Editing a nanobody against a four-helix bundle protein

The target was a four-helix bundle protein from Bacteroidota, possibly one domain of a longer chain. The site was a largely helical surface that brought together both ends of the sequence and part of its middle.

Target sequence: MKGSENIIVKLTFDFALEIINYCETLEANKRFVIANQLLKSGTSIGTNVREAQNAESKKDFIHKFKIAAKEIEETIYWLDLCHFSKSYPDCSHLKTQIQPITKIIKI

Starting nanobody (VHH): EVQLLESGGGLVQPGGSLRLSCAASGRTSSIAVMGWFRQAPGKGREFVATIFIEYGLTYYGDSVKGRFTISRDNSKNTAYLQMNSLRAEDTAVYYCAAVTEDDLVELLYNLYPYWGQGTQVTVSS

Predicted starting complex, target first:
């Protein structure tokens, strides 16, 4: 499998794990709707990056990363809502962790 | 352009420690990522560690996690790899690599545009 040791795969996987942890905190605070949306978008970044590693064409590879880029923008939106909402748990580490991913996947 | 020069390799006993340095020159202010890779004889290149300069975020290969530490100095033109608890399987040529801000997209393709010449690390009793 080409790119199995690609740093973008590792970055997005580690980010997904932190998203899961944060979403569990949101659920513990009864923020179910935001948690569900953030979980879906935040983990979809890594799934599309992983699918890109098995792409059979350059066109398919680029397409999967374009999908990942759209999920990044959605995830940033949900994190901003969490950040600026009173009483929401701190998500600053996620806002930091997504930055290198964003810079790498800007297409 | 960026040029990278590794140093600090050598012979060390199992359980020992060694510190590698990677000196960058040229347009060093544009460097966004620095990293270390290694290659043992007859094997493919293995990811060791990276540091993302802007946020100080570090990442490690599974085989070295907990034993190796990547860092940089305040000048941002030298990266270090502190290797502790060395084992025979850590024997390899260690390469420094870098990516500039303008080249970050190359990481999508697992490409590092800039490489050093390598420094040999040998762990043997």
């Amino acid at each position: 499998m080409k790119g199995s040791e690609n740093i973008i795969v590792k970055l997005t996987f580690d980010f997904a794990l932190e998203i899961i942890n944060y979403c569990e905190t949101l659920e513990a605070n009864k923020r179910f709707v935001i948690a569900n949306q953030l979980l879906k978008s935040g983990t979809s970044i890594g799934t599309n990056v992983r699918e890109a590693q098995n792409a059979e064409s350059k066109k398919d590879f680029i397409h999967k990363f374009k999908i990942a880029a759209k999920e990044i923008e959605e995830t940033i939106y949900w994190l901003d809502l969490c950040h600026f909402s009173k009483s929401y748990p701190d998500c600053s580490h996620l806002k930091t962790q997504i930055q290198p991913i964003t810079k790498i996947i800007k297409i | 352009e960026v040029q990278l020069l590794e140093s600090g390799g050598g012979l060390v006993q199992p359980g020992g420690s060694l510190r590698l340095s990677c000196a960058a020159s040229g347009r060093t202010s544009s460097i966004a990522v620095m990293g270390w890779f290694r290659q043992a004889p007859g094997k493919g290149r293995e990811f060791v560690a990276t540091i993302f300069i802007e946020y100080g975020l570090t990442y490690y290969g599974d085989s070295v996690k907990g034993r190796f530490t990547i860092s940089r100095d305040n000048s941002k033109n030298t990266a270090y790899l502190q290797m502790n608890s060395l084992r025979a399987e850590d024997t390899a040529v260690y390469y420094c690599a870098a990516v500039t801000e303008d080249d970050l997209v190359e990481l999508l393709y697992n490409l590092y545009p800039y490489w050093g010449q390598g420094t040999q690390v040998t762990v043997s009793s």

All structures and binding changes here were predicted by computer, and none was measured in the lab. Residues are numbered sequentially along each chain, without an antibody scheme. Every edit was in the binder, and each mutant was built on and compared with the baseline, the best design up to that point.

The first mutant was L57A+V105L. Binder L57, in CDR2, rested on target P100, while binder V105, in CDR3, only grazed target I104. By the model's reckoning, this was a far weaker binder than the baseline, and the starting design stayed. The complex could not be placed reliably, so there were no new contacts to read. Alanine may have left the proline uncovered, but the effects of the two edits could not be separated.

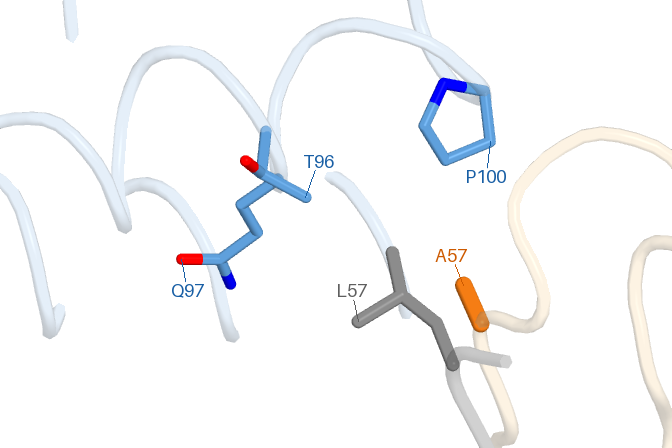
L57A near target T96, Q97 and P100, with the old side chain in gray, the new one in orange and target residues in blue. Dashes in these pictures mark polar contacts in a single prediction; the description keeps to bonds found in a majority of the models.

In F52Y+L104F, the original binder F52 of CDR2 lay against target I7, L11, P100 and I104, and binder L104 of CDR3 against target K103 and I104. The predicted verdict was essentially no change, and the pair was not kept. Tyrosine preserved the ring's contacts and hydrogen-bonded to the backbone of target P100, while phenylalanine additionally reached target I107. Gains may have been offset by losses elsewhere, including the backbone hydrogen bond from binder Y60 to target K10.

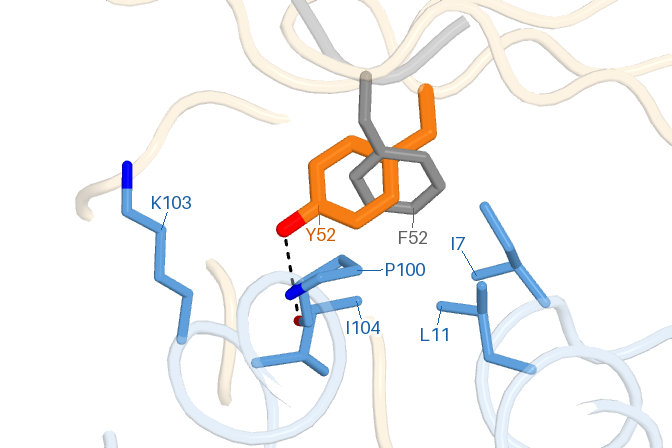
F52Y among target I7, L11, P100, K103 and I104.

L107I+L108F changed adjacent CDR3 leucines whose backbones both hydrogen-bonded to target N6. The first also touched target I7 and I104, and the second target F65, I104 and I105. The complex was predicted to be far looser than with the baseline, and the edits were dropped. No trustworthy arrangement emerged. Both replacements were hydrophobic, which suggested a problem of shape, from branching near the backbone, a bulky ring or both.

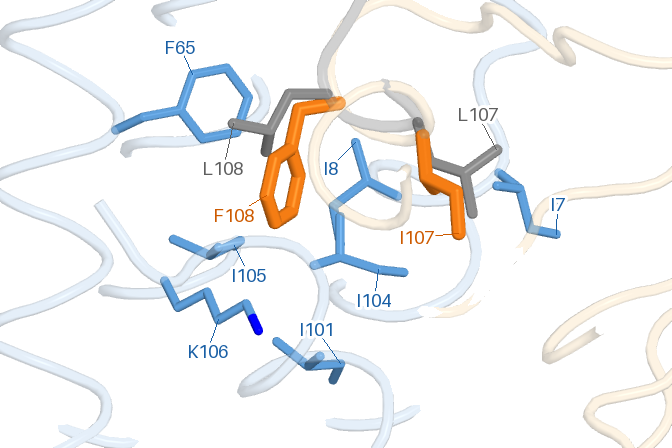
L107I+L108F overlaid on the baseline pose, near target I7, I8, F65, I104 and I105.

L108W alone enlarged the leucine that sat against target F65, I104 and I105. According to the prediction, this mutant bound worse than the baseline, which stood. Tryptophan kept the backbone bond to target N6 and extended to target V49, A52 and F61, but left target I104. It probably fitted this hydrophobic patch less comfortably, despite touching more of it.

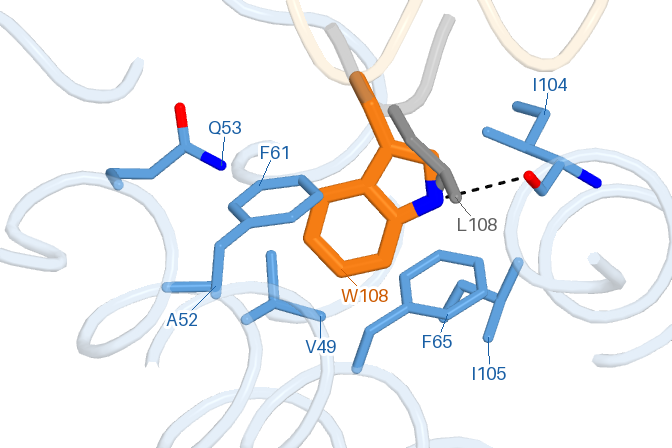
L108W with target V49, A52, F61, F65, I104 and I105.

E54Q removed the charge from a CDR2 glutamate that formed a salt bridge with target K103. The model rated the mutant about as good a binder as the baseline, and it was not adopted. Glutamine hydrogen-bonded to the same lysine, while the backbone bonds of binder Y60 and L108 disappeared. A charge at this position appeared dispensable.

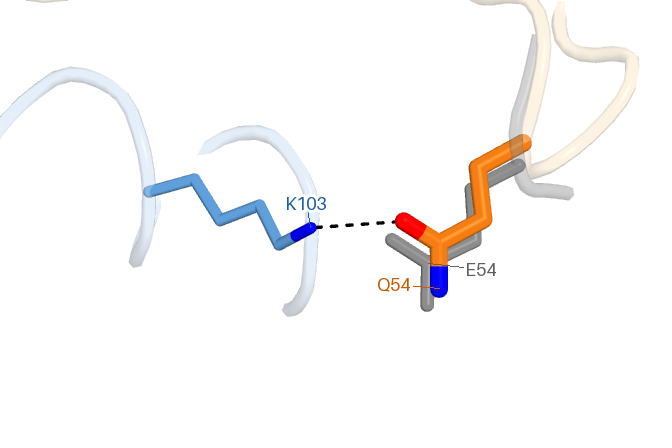
E54Q beside target K103.

E54D+L108P shortened that same partner of target K103 and replaced the leucine contacting target N6, F65, I104 and I105. The computed verdict was severe impairment, and both edits were discarded. The model found no dependable pose. Proline lacks a backbone amide hydrogen and restricts loop shape, so it could have disrupted the bonding to target N6, although the shorter acid may also have contributed.

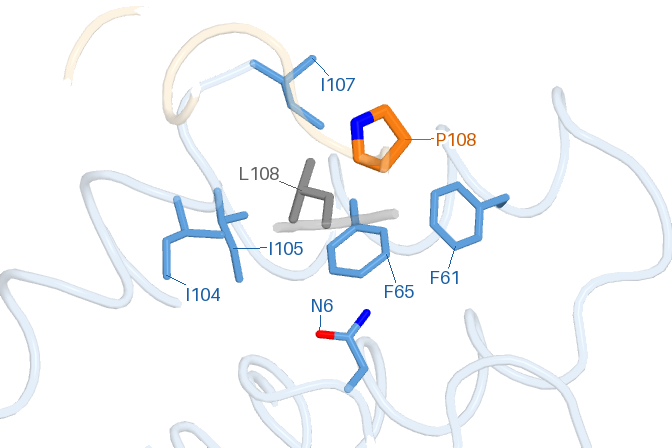
L108P overlaid on the baseline pose, near target N6, F61, F65, I104 and I105.

Y109S took away a CDR3 ring that leaned on target F61. The modelled complex was about as tight as the baseline's, so nothing was carried forward. Serine only brushed target N6 and F61, but binder L108 now reached that phenylalanine and binder T50 met target I7. Either the ring contributed little or small adjustments made up for it.

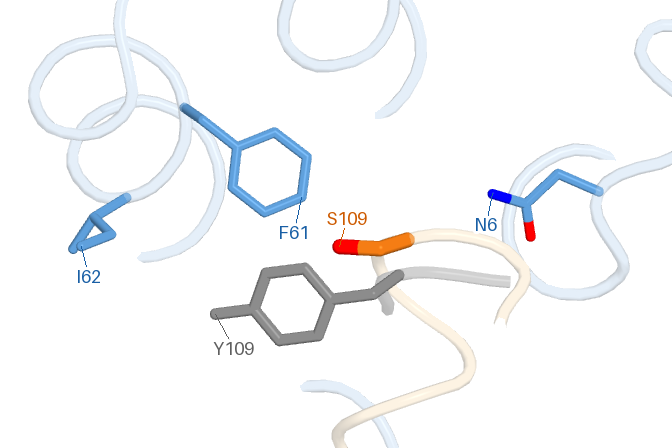
Y109S near target N6, F61 and I62.

Y112W enlarged a CDR3 residue that had only a glancing contact with target I7. The prediction had this mutant binding better, and it became the baseline. Tryptophan made no consistent contact with the target. Nearby, target I7 gained binder T50 as a neighbor and lost binder F52 and Y59. These contacts did not explain the improvement, though an indirect effect on loop shape was possible.

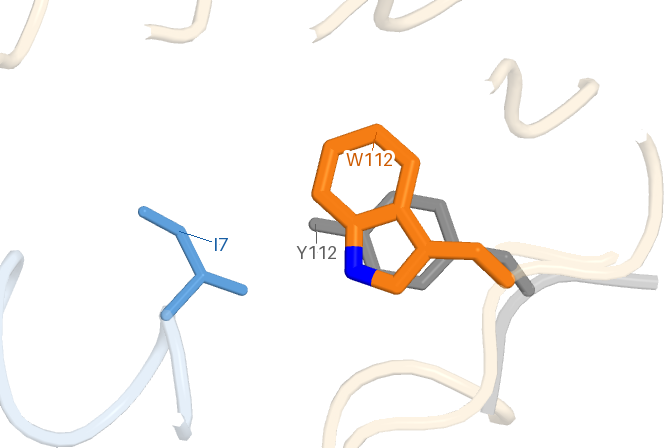
Y112W with target I7.

L108W was then tried on the baseline carrying Y112W, where the leucine still touched target F65, I104 and I105 and bonded through its backbone to target N6. By the model's reckoning, binding was far weaker, and leucine stayed. Tryptophan spread to target I8, V49, A52 and F61, but lost both target I104 and the backbone bond. In both backgrounds the large ring gave up that isoleucine, suggesting that it could not sit where leucine did.

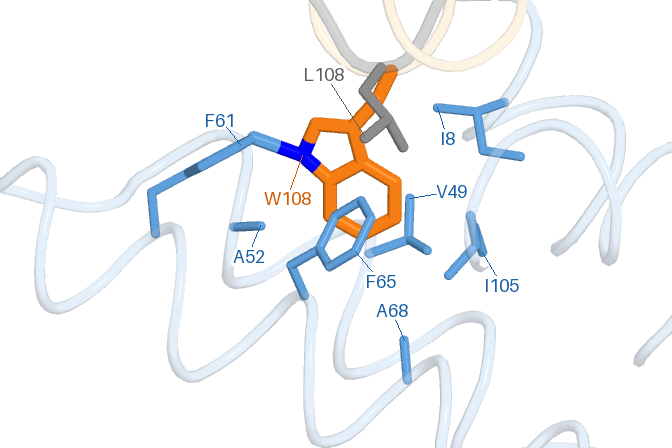
L108W among target I8, V49, A52, F61, F65 and I105.

Y55W altered a CDR2 tyrosine lying on target T96 and Q99. The predicted verdict was improvement, and the edit joined Y112W in the baseline. Tryptophan held both contacts and added target P100 and K103. Its broader ring probably covered more of the helix, where proline and the hydrocarbon stem of lysine offered nonpolar surface.

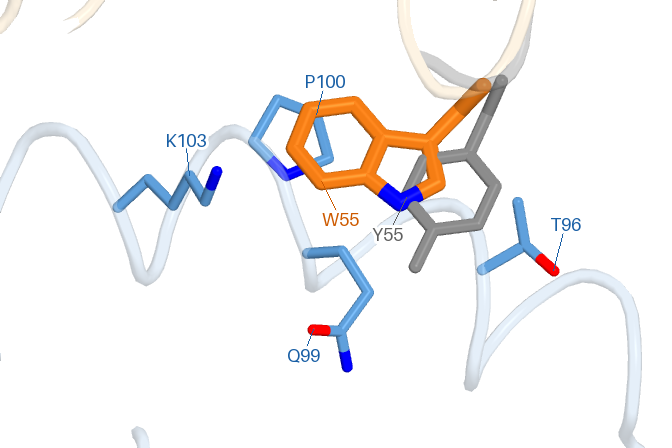
Y55W beside target T96, Q99, P100 and K103.

Y59F removed only the hydroxyl from a CDR2 tyrosine that contacted target K10, L11 and D14. The complex was predicted to be looser than with the baseline, so tyrosine was retained. Phenylalanine touched the same residues, leaving no obvious explanation in the contacts. The hydroxyl may have suited the charged surroundings, although no specific hydrogen bond was identified for it.

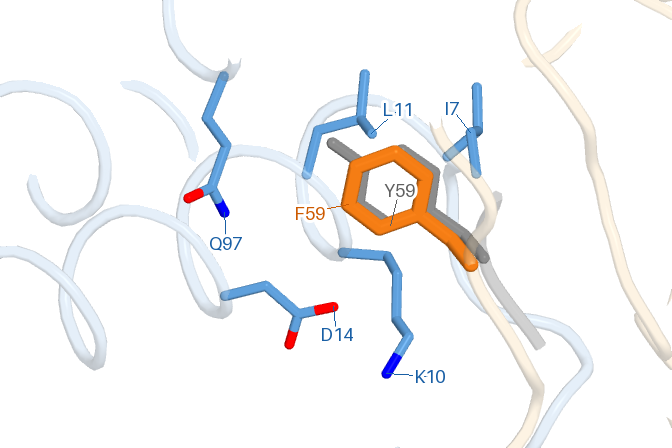
Y59F near target I7, K10, L11, D14 and Q97.

L104K put a positive charge in place of the CDR3 leucine, which by now rested on target K103 and I107. According to the prediction, the mutant bound far worse than the baseline, and it was rejected. The new lysine touched target K103 and hydrogen-bonded to its backbone, but lost target I107, while binder W55 lost target T96. Setting like charges side by side probably cost more than the new bond returned.

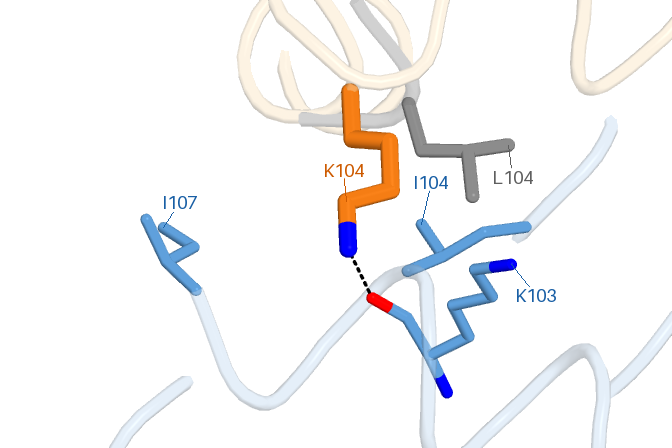
L104K beside target K103, I104 and I107.

Y59V exchanged the tyrosine on target K10, L11 and D14 for a small branched residue. The model judged this a weaker binder, leaving the baseline unchanged. Valine traded target D14 for I7, and binder D62 formed a salt bridge with target K10, but binder W55 and L57 both lost target T96. Valine and phenylalanine each lacked the hydroxyl, supporting the inference that tyrosine's polar tip mattered.

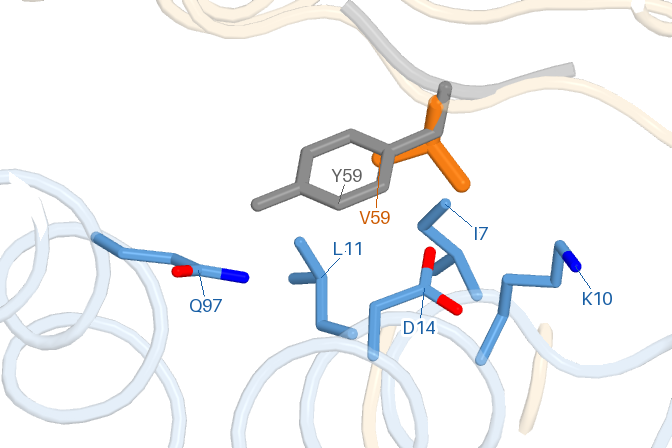
Y59V with target I7, K10, L11, D14 and Q97.

Y109P+N110S changed CDR3 neighbors that touched target F61 and N6, respectively. The computed verdict was a large impairment, and neither edit was kept. The binding arrangement became too uncertain to interpret. Since serine had been tolerated at binder position 109, loss of the ring alone seemed an unlikely cause. Proline's backbone constraint and the loss of asparagine both remained candidates.

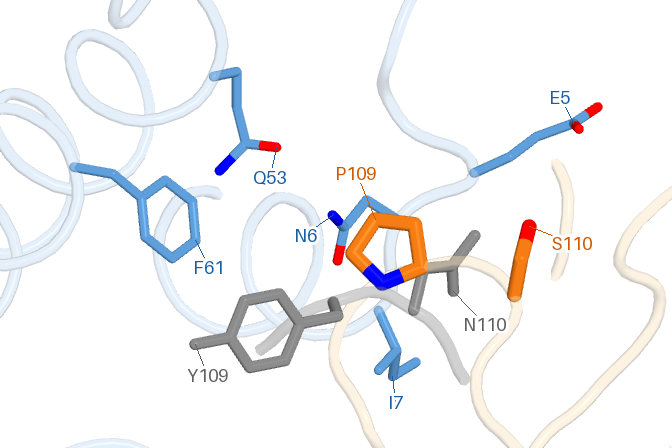
Y109P+N110S overlaid on the baseline pose, near target E5, N6, I7, Q53 and F61.

E101L replaced a CDR3 glutamate that formed a salt bridge with target K103. The modelled complex was looser than the baseline's, so glutamate stayed. Leucine found no lasting target contact, and the other contacts were unchanged. The missing salt bridge was the likely cause, suggesting that this acid made a useful contribution.

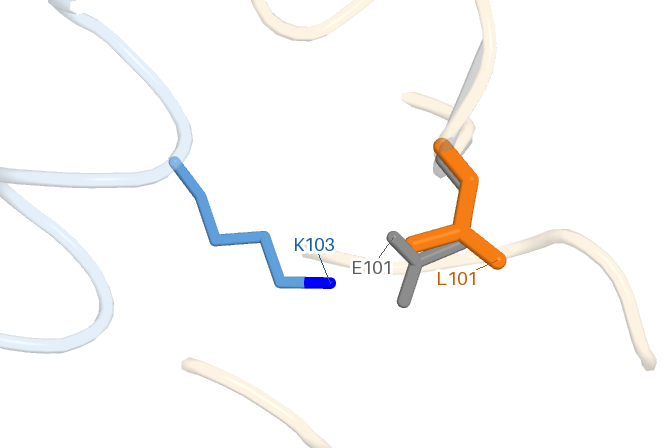
E101L with target K103.

W55Y+L57K restored the earlier tyrosine and introduced a lysine nearby in CDR2. The tryptophan had covered target T96, Q99, P100 and K103, and the leucine target T96 and P100. The prediction put binding far below the baseline, and the pair was dropped. No reliable pose was obtained. This mutant differed from the earlier Y112W baseline only by L57K, which implicated the lysine, probably because a charge was poorly suited to covering target P100.

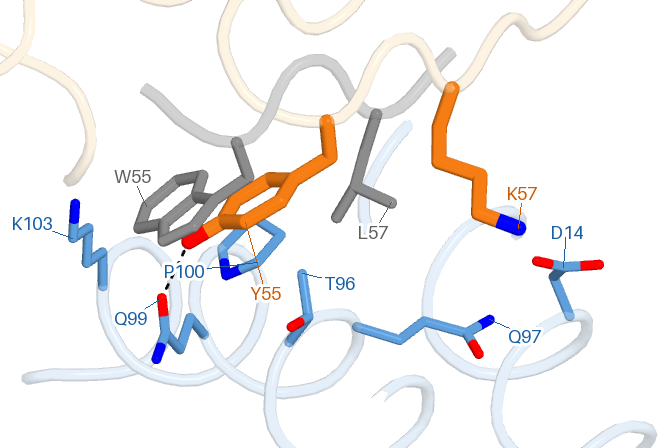
W55Y+L57K near target T96, Q97, Q99, P100 and K103.

L104M+V105E changed the CDR3 leucine touching target K103 and I107, along with the valine that now also lay on target I107. By the model's reckoning, this was a stronger binder than the baseline, and both edits were kept. Methionine rested on target K103, and glutamate only skimmed target K103 and I104. Binder L57 gained target Q97, while binder E54 lost its salt bridge. A flexible neutral chain and an extra negative charge might both have suited the lysine's surroundings, but neither edit was tested alone and the contacts gave no clear answer.

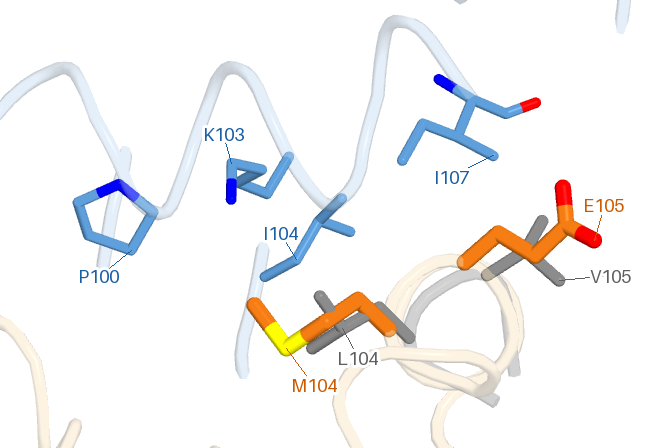
L104M+V105E beside target P100, K103, I104 and I107.

The best design overall carried Y55W+L104M+V105E+Y112W. It was predicted to bind far better than the starting nanobody, with a confidently modelled interface.

Final sequence: EVQLLESGGGLVQPGGSLRLSCAASGRTSSIAVMGWFRQAPGKGREFVATIFIEWGLTYYGDSVKGRFTISRDNSKNTAYLQMNSLRAEDTAVYYCAAVTEDDMEELLYNLWPYWGQGTQVTVSS

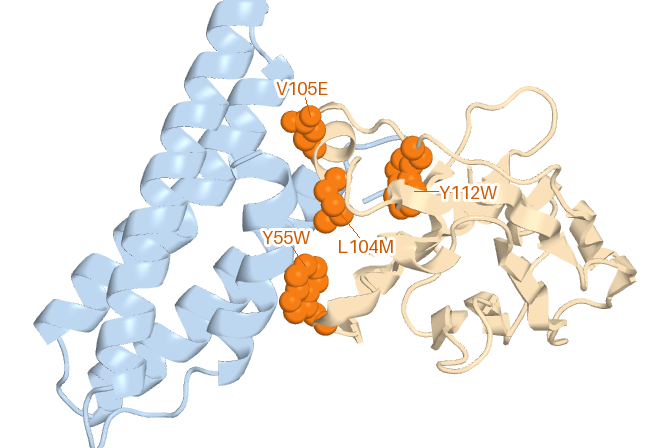
The whole final complex, with the target in pale blue, the binder in pale orange and side chains that differ from the start as orange spheres.

For this target, the predictions favored closely fitted hydrophobic side chains with polar support. In the binder's CDR2, that meant an aromatic ring at 52 over target L11, P100 and I104, tryptophan at 55 and leucine at 57 around target T96 and P100, and tyrosine at 59 beside target K10 and D14. In CDR3, they favored keeping leucines at 107 and 108, which together covered target I7, F65 and I104, with the latter's backbone bonded to target N6. Around target K103, they favored binder glutamate at 101 and an uncharged residue at 104, with methionine there and glutamate at 105 supported only as a pair. Binder W112 helped without a steady contact, while the charge at binder 54 and the ring at 109 appeared optional.

The predictions argued against tryptophan at binder 108, lysine at 57 or 104, and removing the hydroxyl at 59 or the acid at 101. Prolines at binder 108 and 109 also looked risky, though each was tried only alongside another edit.